How can a binder grip a surface made mostly of loops, where charged side chains lie among prolines and aromatic rings? It must satisfy polar groups and cover nonpolar ones within the same small space. Here a nanobody (VHH) faces that problem on a DUF192 domain-containing protein from Armatimonadota.

Target sequence: MMRFLLLSTLMMATFLPAGAGTQGPPDSSLRLYPLKDLRVVKVGLGKVTIPCWLMDTRAKQAEGMMYLTASEVPMDKGMLFAFPDAQPRSFYNRNVTFDLDLAYIDAQGVAFKRIVLKAKSEKSVPSEKPAKYVLEMRAGAFKKLGIKSGSKFSIPKDAVGK

Starting nanobody, numbered sequentially like the target: EVQLVESGGRLVRTGGSLRLSCAASGFTSSIDVTGWFRQAPGKEREVVAAIFSSGGYTWHADFVKGRFTISRDNAKNTVYLQMNSLKPEDTAVYYCAASKYGPRGFYGDEFDYWGQGTQVTVSS

Here is the predicted structure of the unmutated complex.
Amino acid sequence: MMRFLLLSTLMMATFLPAGAGTQGPPDSSLRLYPLKDLRVVKVGLGKVTIPCWLMDTRAKQAEGMMYLTASEVPMDKGMLFAFPDAQPRSFYNRNVTFDLDLAYIDAQGVAFKRIVLKAKSEKSVPSEKPAKYVLEMRAGAFKKLGIKSGSKFSIPKDAVGK
Amino acid sequence: EVQLVESGGRLVRTGGSLRLSCAASGFTSSIDVTGWFRQAPGKEREVVAAIFSSGGYTWHADFVKGRFTISRDNAKNTVYLQMNSLKPEDTAVYYCAASKYGPRGFYGDEFDYWGQGTQVTVSS
């Protein structure tokens, strides 16, 4: 009787408060798309090749880098969002606990806007022009690679949004 | 909480013009993007135009470029769709939709708030 009563009262109180938020500690087991199951494509920048996880569907794109730890994303690896058409985009950093460098890229592979998404920020930053691709990397990576507005990427032709 | 109410849908002749209104109320400062979608019978809902709160950037689908114009009156919390040179294929229910976080693409499931829709019918 005492053990059952203590369990029901304490368990109800301990299970409710901390688990309700969407921005708890990173836990990649929450991902719908584990990184190991994602295609990796090679994005060219001059003589440099950037390996990128390919986000070619809306469901993958909605998840993006959510729930990953910074250690799961090497500084020299990116996430390439490939859309079926060029449209205005908006990106935020909800459920991502580290800062991201982001480039909005047109249909010709030219970056036209570079931003930093701050960890956990829910404030969207619009592309302000049609973007066919988006490249995300850990913050600091674009500086190391010289990525800026005007940078021209070679994106594989089979990196096609669906 | 945000509520969206569309108005202005009616029957018009081919070549005619029509302006739709989307009045927003509630916590409208949370809106990042407002868009117009349409759905014809038996077809999937499709994006027509969008306007961003920041900078007032507008986007129009290719099938309406040069004919439709999205705009906003911030004082009235109202977004408009001016529709010119109307064609029978523009016949649809038009929906106003808004997103708190700018969508990664203009897909219906990325918009948080929806109006009830307003019918536009274009006759020959």
């Amino acid at each position: 009787m005492m053990r059952f009563l203590l369990l029901s009262t304490l368990m109800m109180a301990t299970f409710l408060p901390a688990g309700a938020g969407t921005q708890g500690p990173p836990d990649s087991s929450l991902r719908l798309y584990p990184l190991k199951d994602l295609r990796v494509v090679k994005v060219g920048l001059g003589k440099v090749t950037i390996p990128c996880w390919l986000m070619d569907t809306r469901a993958k794109q909605a998840e993006g880098m959510m729930y990953l730890t910074a250690s799961e994303v090497p500084m020299d690896k990116g996430m390439l969002f490939a859309f079926p058409d060029a449209q205005p985009r908006s990106f935020y950093n909800r459920n991502v606990t580290f800062d991201l460098d982001l480039a909005y890229i047109d249909a010709q592979g030219v970056a036209f806007k570079r931003i930093v998404l701050k960890a956990k920020s829910e404030k969207s930053v619009p592309s302000e022009k049609p973007a066919k691709y988006v490249l995300e990397m850990r913050a600091g990576a674009f500086k190391k690679l010289g990525i800026k507005s005007g940078s021209k990427f070679s994106i594989p032709k089979d990196a096609v949004g669906k | 909480e945000v509520q969206l109410v569309e108005s202005g849908g009616r029957l018009v002749r081919t070549g005619g013009s029509l302006r739709l209104s989307c009045a927003a109320s509630g916590f409208t400062s949370s809106i990042d993007v407002t868009g117009w979608f349409r759905q014809a019978p038996g077809k999937e809902r499709e994006v027509v135009a969008a306007i961003f709160s920041s900078g007032g950037y507008t986007w129009h689908a290719d099938f309406v470029k040069g004919r439709f114009t999205i705009s906003r009156d911030n004082a009235k919390n109202t977004v408009y769709l001016q529709m010119n040179s109307l064609k029978p294929e523009d016949t649809a229910v038009y929906y106003c939709a808004a997103s708190k976080y700018g969508p990664r693409g203009f897909y219906g499931d990325e918009f948080d708030y929806w109006g009830q829709g307003t019918q536009v019918t274009v006759s020959s």

All structures and effects here come from computed predictions, not measurements. Each design makes one or more swaps in the parent, the best nanobody so far.

## Design 1: R104I+D109W

Q: In the binder's CDR3 loop, R104 hydrogen-bonds to target Q61 and R89 and lies against F91, while binder D109 forms a salt bridge with target R58. What does R104I+D109W do?

A: Predicted binding is sharply reduced, and no reliable pose emerges. Losing both charged groups may be responsible, but their effects cannot be separated.

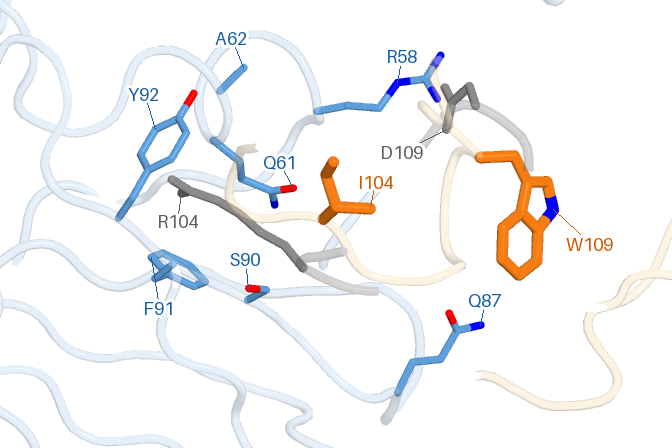
R104I+D109W near target R58, Q61 and F91, with old side chains gray, new ones orange and target residues blue. Dashes in these pictures mark polar contacts in a single prediction; a bond that most other predictions lack is treated as absent in the text.

## Design 2: Y57R+Y107M

Q: Binder Y57, in CDR2, rests against target P88 and E128, and binder Y107, in CDR3, against target R58. How does Y57R+Y107M fare?

A: The predicted effect is strongly negative. The placement is uncertain, but flexible chains may be poor substitutes for flat rings here.

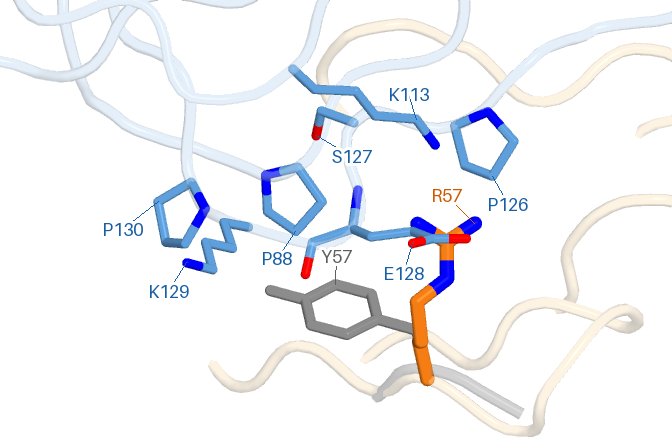
Y57R laid onto the parent's pose, near target P88 and E128.

## Design 3: F52E+D109S

Q: The binder's F52, in CDR2, touches target P88 and P126, while its D109 pairs with target R58. What follows from F52E+D109S?

A: The pair is predicted to diminish binding greatly, leaving no dependable pose. A charge beside nonpolar prolines and a lost salt bridge could each contribute.

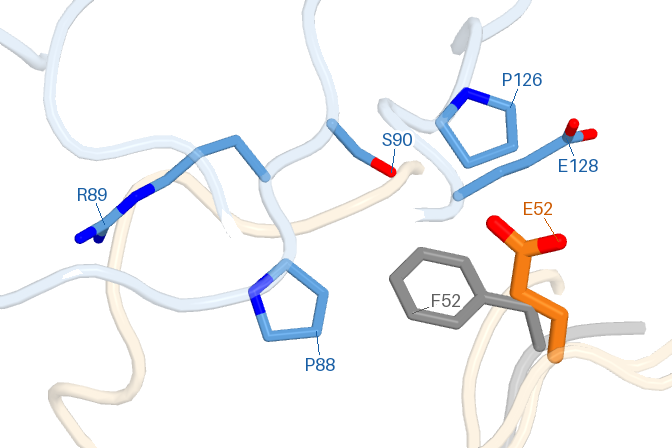
F52E overlaid on the parent's pose, beside target P88 and P126.

## Design 4: G102S

Q: The backbone of binder G102, in CDR3, hydrogen-bonds to target S124. What happens when G102S adds a small side chain?

A: Predicted binding is reduced, and the pose is uncertain. The loop may need glycine's compactness or backbone freedom.

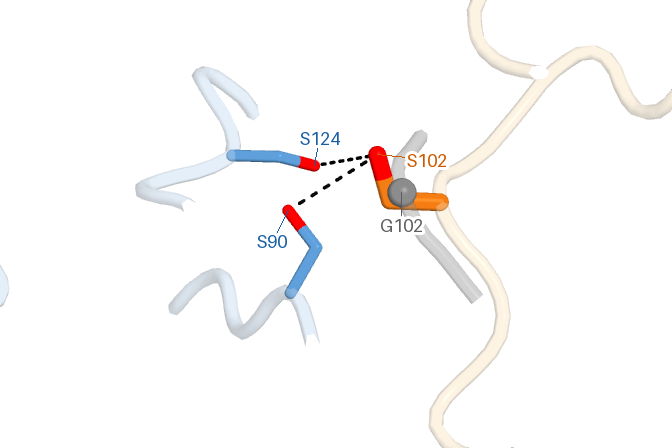
G102S with target S90 and S124.

## Design 5: Y107F

Q: Binder Y107 leans on target R58. What comes of Y107F, which removes only the hydroxyl?

A: The swap is predicted to be deleterious. No trustworthy contacts can be read, but the result suggests that the hydroxyl matters in this polar neighborhood.

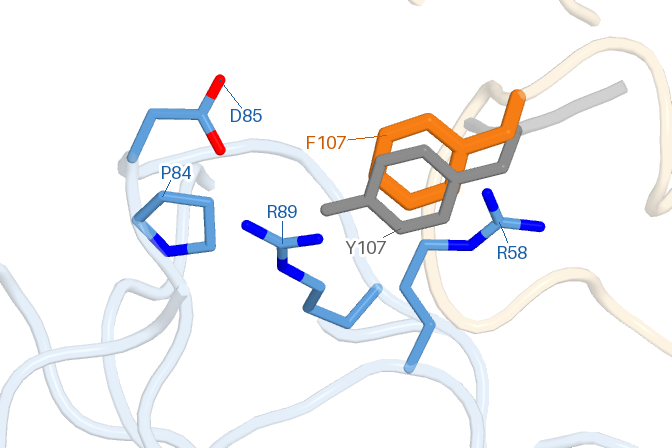
Y107F among target R58, D85 and R89.

## Design 6: R104D

Q: Binder R104 reaches the backbone of target Q61 and lies against target F91. What does reversing its charge with R104D do?

A: Predicted binding falls steeply, with no settled pose. Aspartate is short and cannot donate a hydrogen bond to a backbone carbonyl, which probably explains the loss.

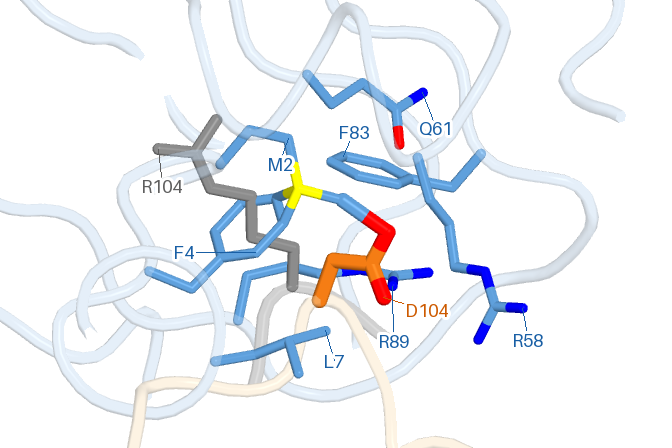
R104D near target R58, Q61, F83 and R89.

## Design 7: Y101L+P103E

Q: In CDR3, binder Y101 touches target Y92 and hydrogen-bonds to E122, while binder P103 pairs backbone to backbone with target S90. What about Y101L+P103E?

A: This design is predicted to be highly deleterious and cannot be placed reliably. The missing tyrosine, the added charge or both may be at fault.

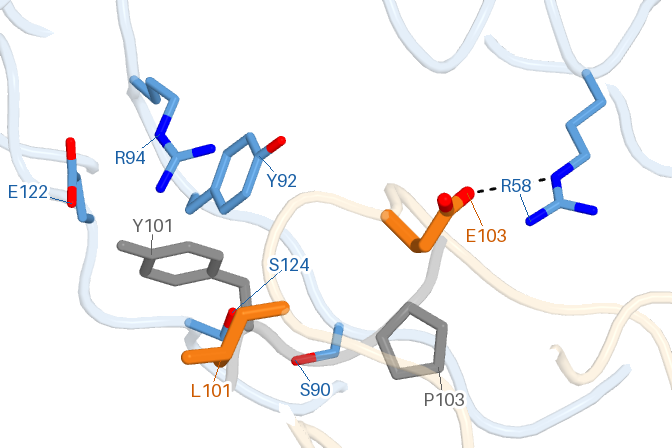
Y101L+P103E with target S90, Y92 and E122.

## Design 8: F106M

Q: Binder F106, in CDR3, covers target Q87 and P88, and its backbone hydrogen-bonds to Q87. How does F106M fare?

A: Predicted binding is improved, and this design becomes the parent. M106 keeps the same contacts, so they do not explain the gain. Its flexible chain may simply fit the surface better.

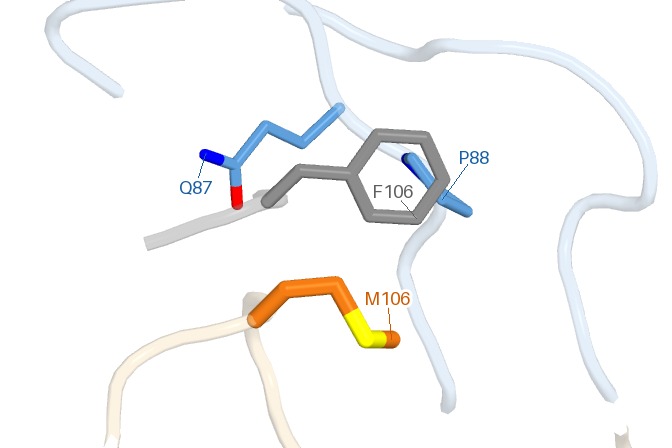
F106M beside target Q87 and P88.

## Design 9: W59V

Q: In the new parent, W59 of CDR2 rests on target P88. What does W59V do?

A: It is predicted to diminish binding, and the pose becomes doubtful. Valine is also nonpolar, but probably too short to reach the proline.

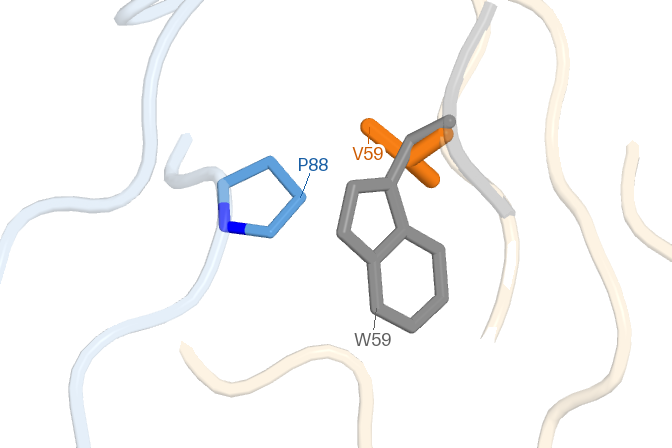
W59V superimposed on the parent's pose, with target P88.

## Design 10: F52Y+F111H

Q: Binder F52 meets target P88 and P126, whereas binder F111, in CDR3, has no stable target contact. What results from F52Y+F111H?

A: The predicted effect is large and negative, with no clear placement. A hydroxyl may sit badly against the prolines, or histidine may unsettle CDR3.

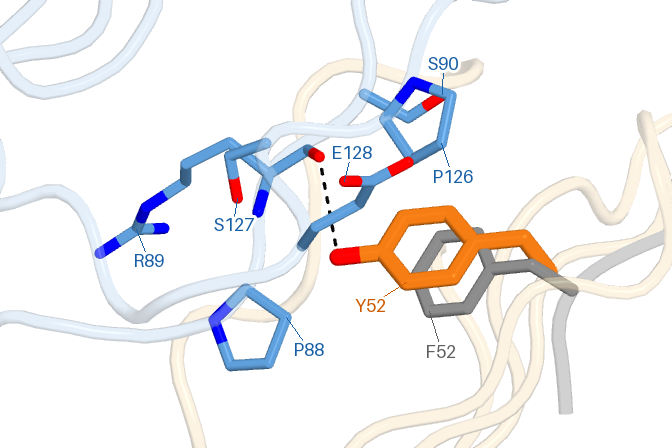
F52Y near target P88, S90 and P126.

## Design 11: M106H+G108L

Q: Binder M106 lies on target Q87 and P88, while binder G108 makes no persistent contact with the target. How does M106H+G108L compare with the parent?

A: Predicted binding is greatly reduced, and the pose is unresolved. Histidine might pack poorly, or leucine might distort the loop.

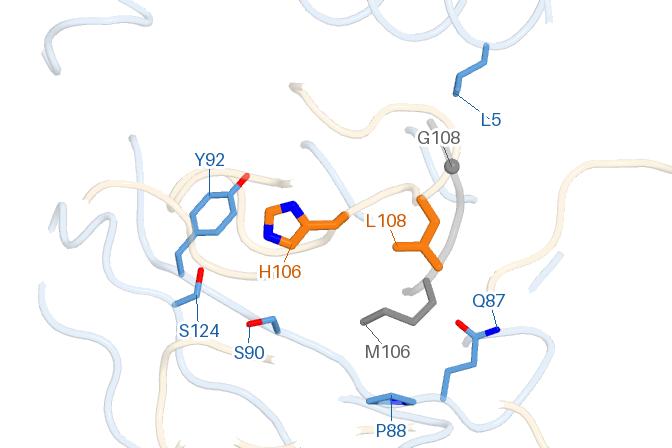
M106H+G108L laid onto the parent's pose, with target Q87 and P88.

## Design 12: Y57H+R104W

Q: Binder Y57 touches target E128, and binder R104 engages target Q61, R89 and F91. What does Y57H+R104W do?

A: It is predicted to diminish binding severely, and no reliable complex appears. Tryptophan probably cannot reproduce arginine's polar reach, though the smaller ring at binder position 57 may also cost something.

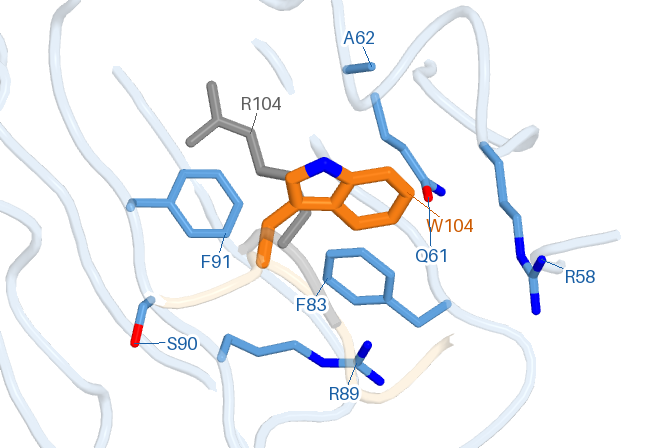
R104W among target Q61, F83, R89 and F91.

## Design 13: P103V+F111Y

Q: Binder P103 bonds to the backbone of target S90, and binder F111 has no lasting target partner. What follows from P103V+F111Y?

A: The pair is predicted to boost binding, and both swaps join the parent. V103 keeps the backbone pairing and adds hydrogen bonding from its backbone to target S90, while Y111 still lacks a steady contact. Binder F52 now touches S90 too, although binder G102 loses its bond to target S124. Valine has a backbone NH that proline lacks, a plausible advantage, but neither swap is tested alone.

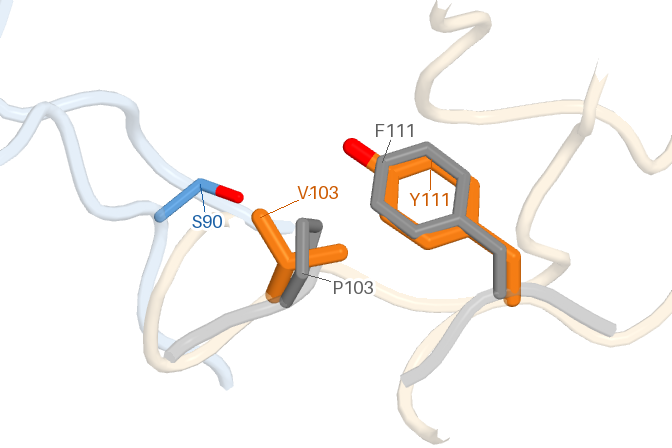
P103V+F111Y with target S90.

## Design 14: R104W+Y107K

Q: Binder R104 now touches target Y92 as well as Q61, R89 and F91, and binder Y107 rests on target R58. How does R104W+Y107K fare?

A: The predicted effect is strongly negative, without a dependable pose. Arginine's bond to target Q61 is probably lost, and lysine may repel the target's arginines.

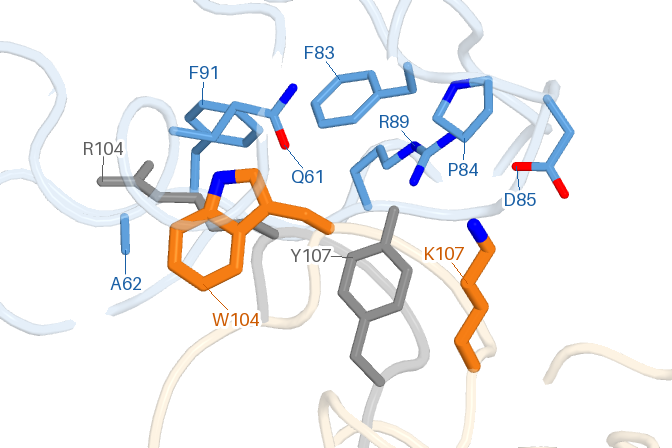
R104W+Y107K near target Q61, D85, R89 and F91.

## Design 15: V33N

Q: Binder V33, in CDR1, only grazes target S90. What does V33N do?

A: Predicted binding is greatly improved, making this the parent. N33 has no consistent target contact. Elsewhere, binder Y107 gains packing on target Q87 and a hydrogen bond to R89, while binder S54 loses contact with target P126. The benefit may be indirect, through the arrangement of the binder's loops.

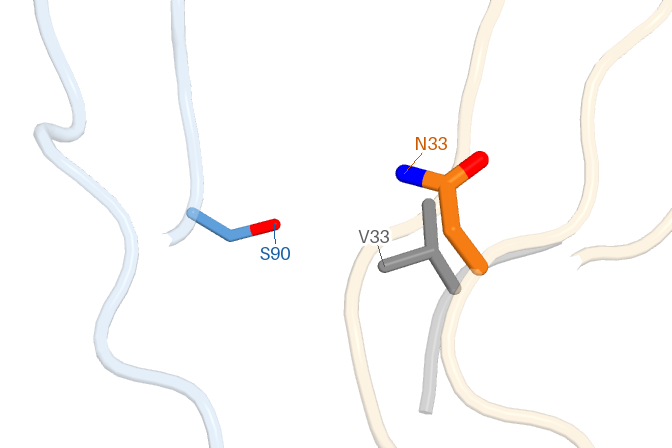
V33N with target S90.

## Design 16: Y107D

Q: Binder Y107 now lies against target R58 and Q87 and hydrogen-bonds to D85 and R89. What comes of Y107D?

A: The swap is predicted to be very deleterious. D107 touches target R58 and forms a salt bridge with it, but loses the other partners, and binder R104 loses contact with target F83. The charge pair apparently cannot replace tyrosine's wider network.

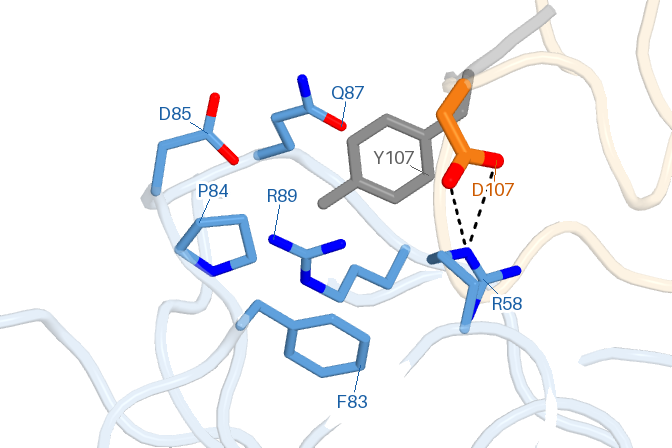
Y107D among target R58, D85, Q87 and R89.

## Design 17: V103Y

Q: Binder V103 holds target S90 through its backbone. What happens with V103Y?

A: Predicted binding is much reduced. Y103 keeps the backbone pairing and presses against S90, but the additional hydrogen bonding disappears. Binder Y57 gains a bond to the backbone of target E128, while binder F52 and R104 lose target P88 and Y92, respectively. The bulky ring probably displaces its neighbors.

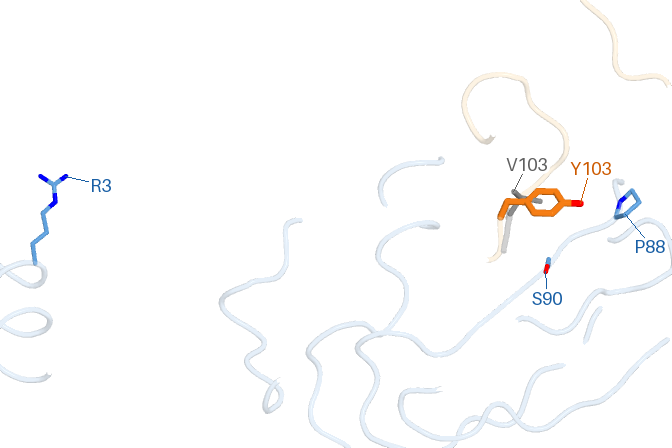
V103Y with target R3, P88 and S90.

## What this target wants

The best design overall is design 15, carrying V33N+P103V+F106M+F111Y. Its predicted binding is greatly improved over the start, and its interface is modelled with confidence.

Final sequence: EVQLVESGGRLVRTGGSLRLSCAASGFTSSIDNTGWFRQAPGKEREVVAAIFSSGGYTWHADFVKGRFTISRDNAKNTVYLQMNSLKPEDTAVYYCAASKYGVRGMYGDEYDYWGQGTQVTVSS

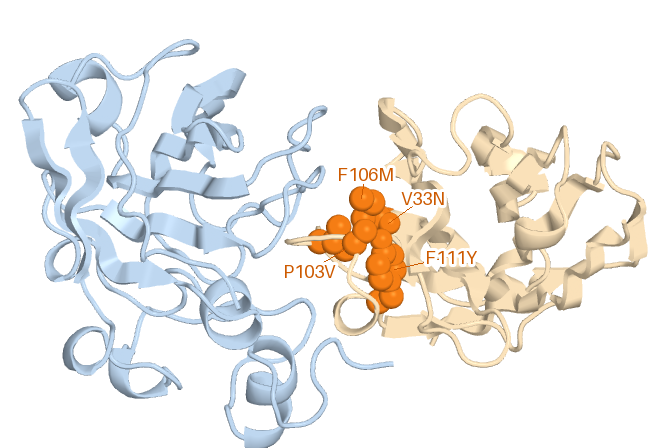
The final complex, with the target pale blue, the binder pale orange and the side chains of V33N+P103V+F106M+F111Y as orange spheres.

The predictions favor a CDR3 that combines packing with hydrogen bonds. That means arginine at 104, reaching the backbone of target Q61 beside F83, F91 and Y92, and tyrosine at 107, bonding to target D85 and R89. They also favor glycine at 102, a compact residue at 103 whose backbone can engage target S90, and methionine at 106 over target Q87 and P88.

In CDR2, the predictions favor keeping aromatic F52, Y57 and W59 around target P88, though only W59 is swapped alone. Binder N33 is preferred over valine despite lacking a steady contact. The final model also places binder Y101 against target Y92, R94 and E122, and pairs binder D109 with target R58 and binder E110 and D112 with target R3, but no design isolates these contacts.

The changes to avoid, by these predictions, are an acidic residue at binder position 104 or 107, loss of the hydroxyl at 107, a small side chain at 59 and a bulky ring at 103.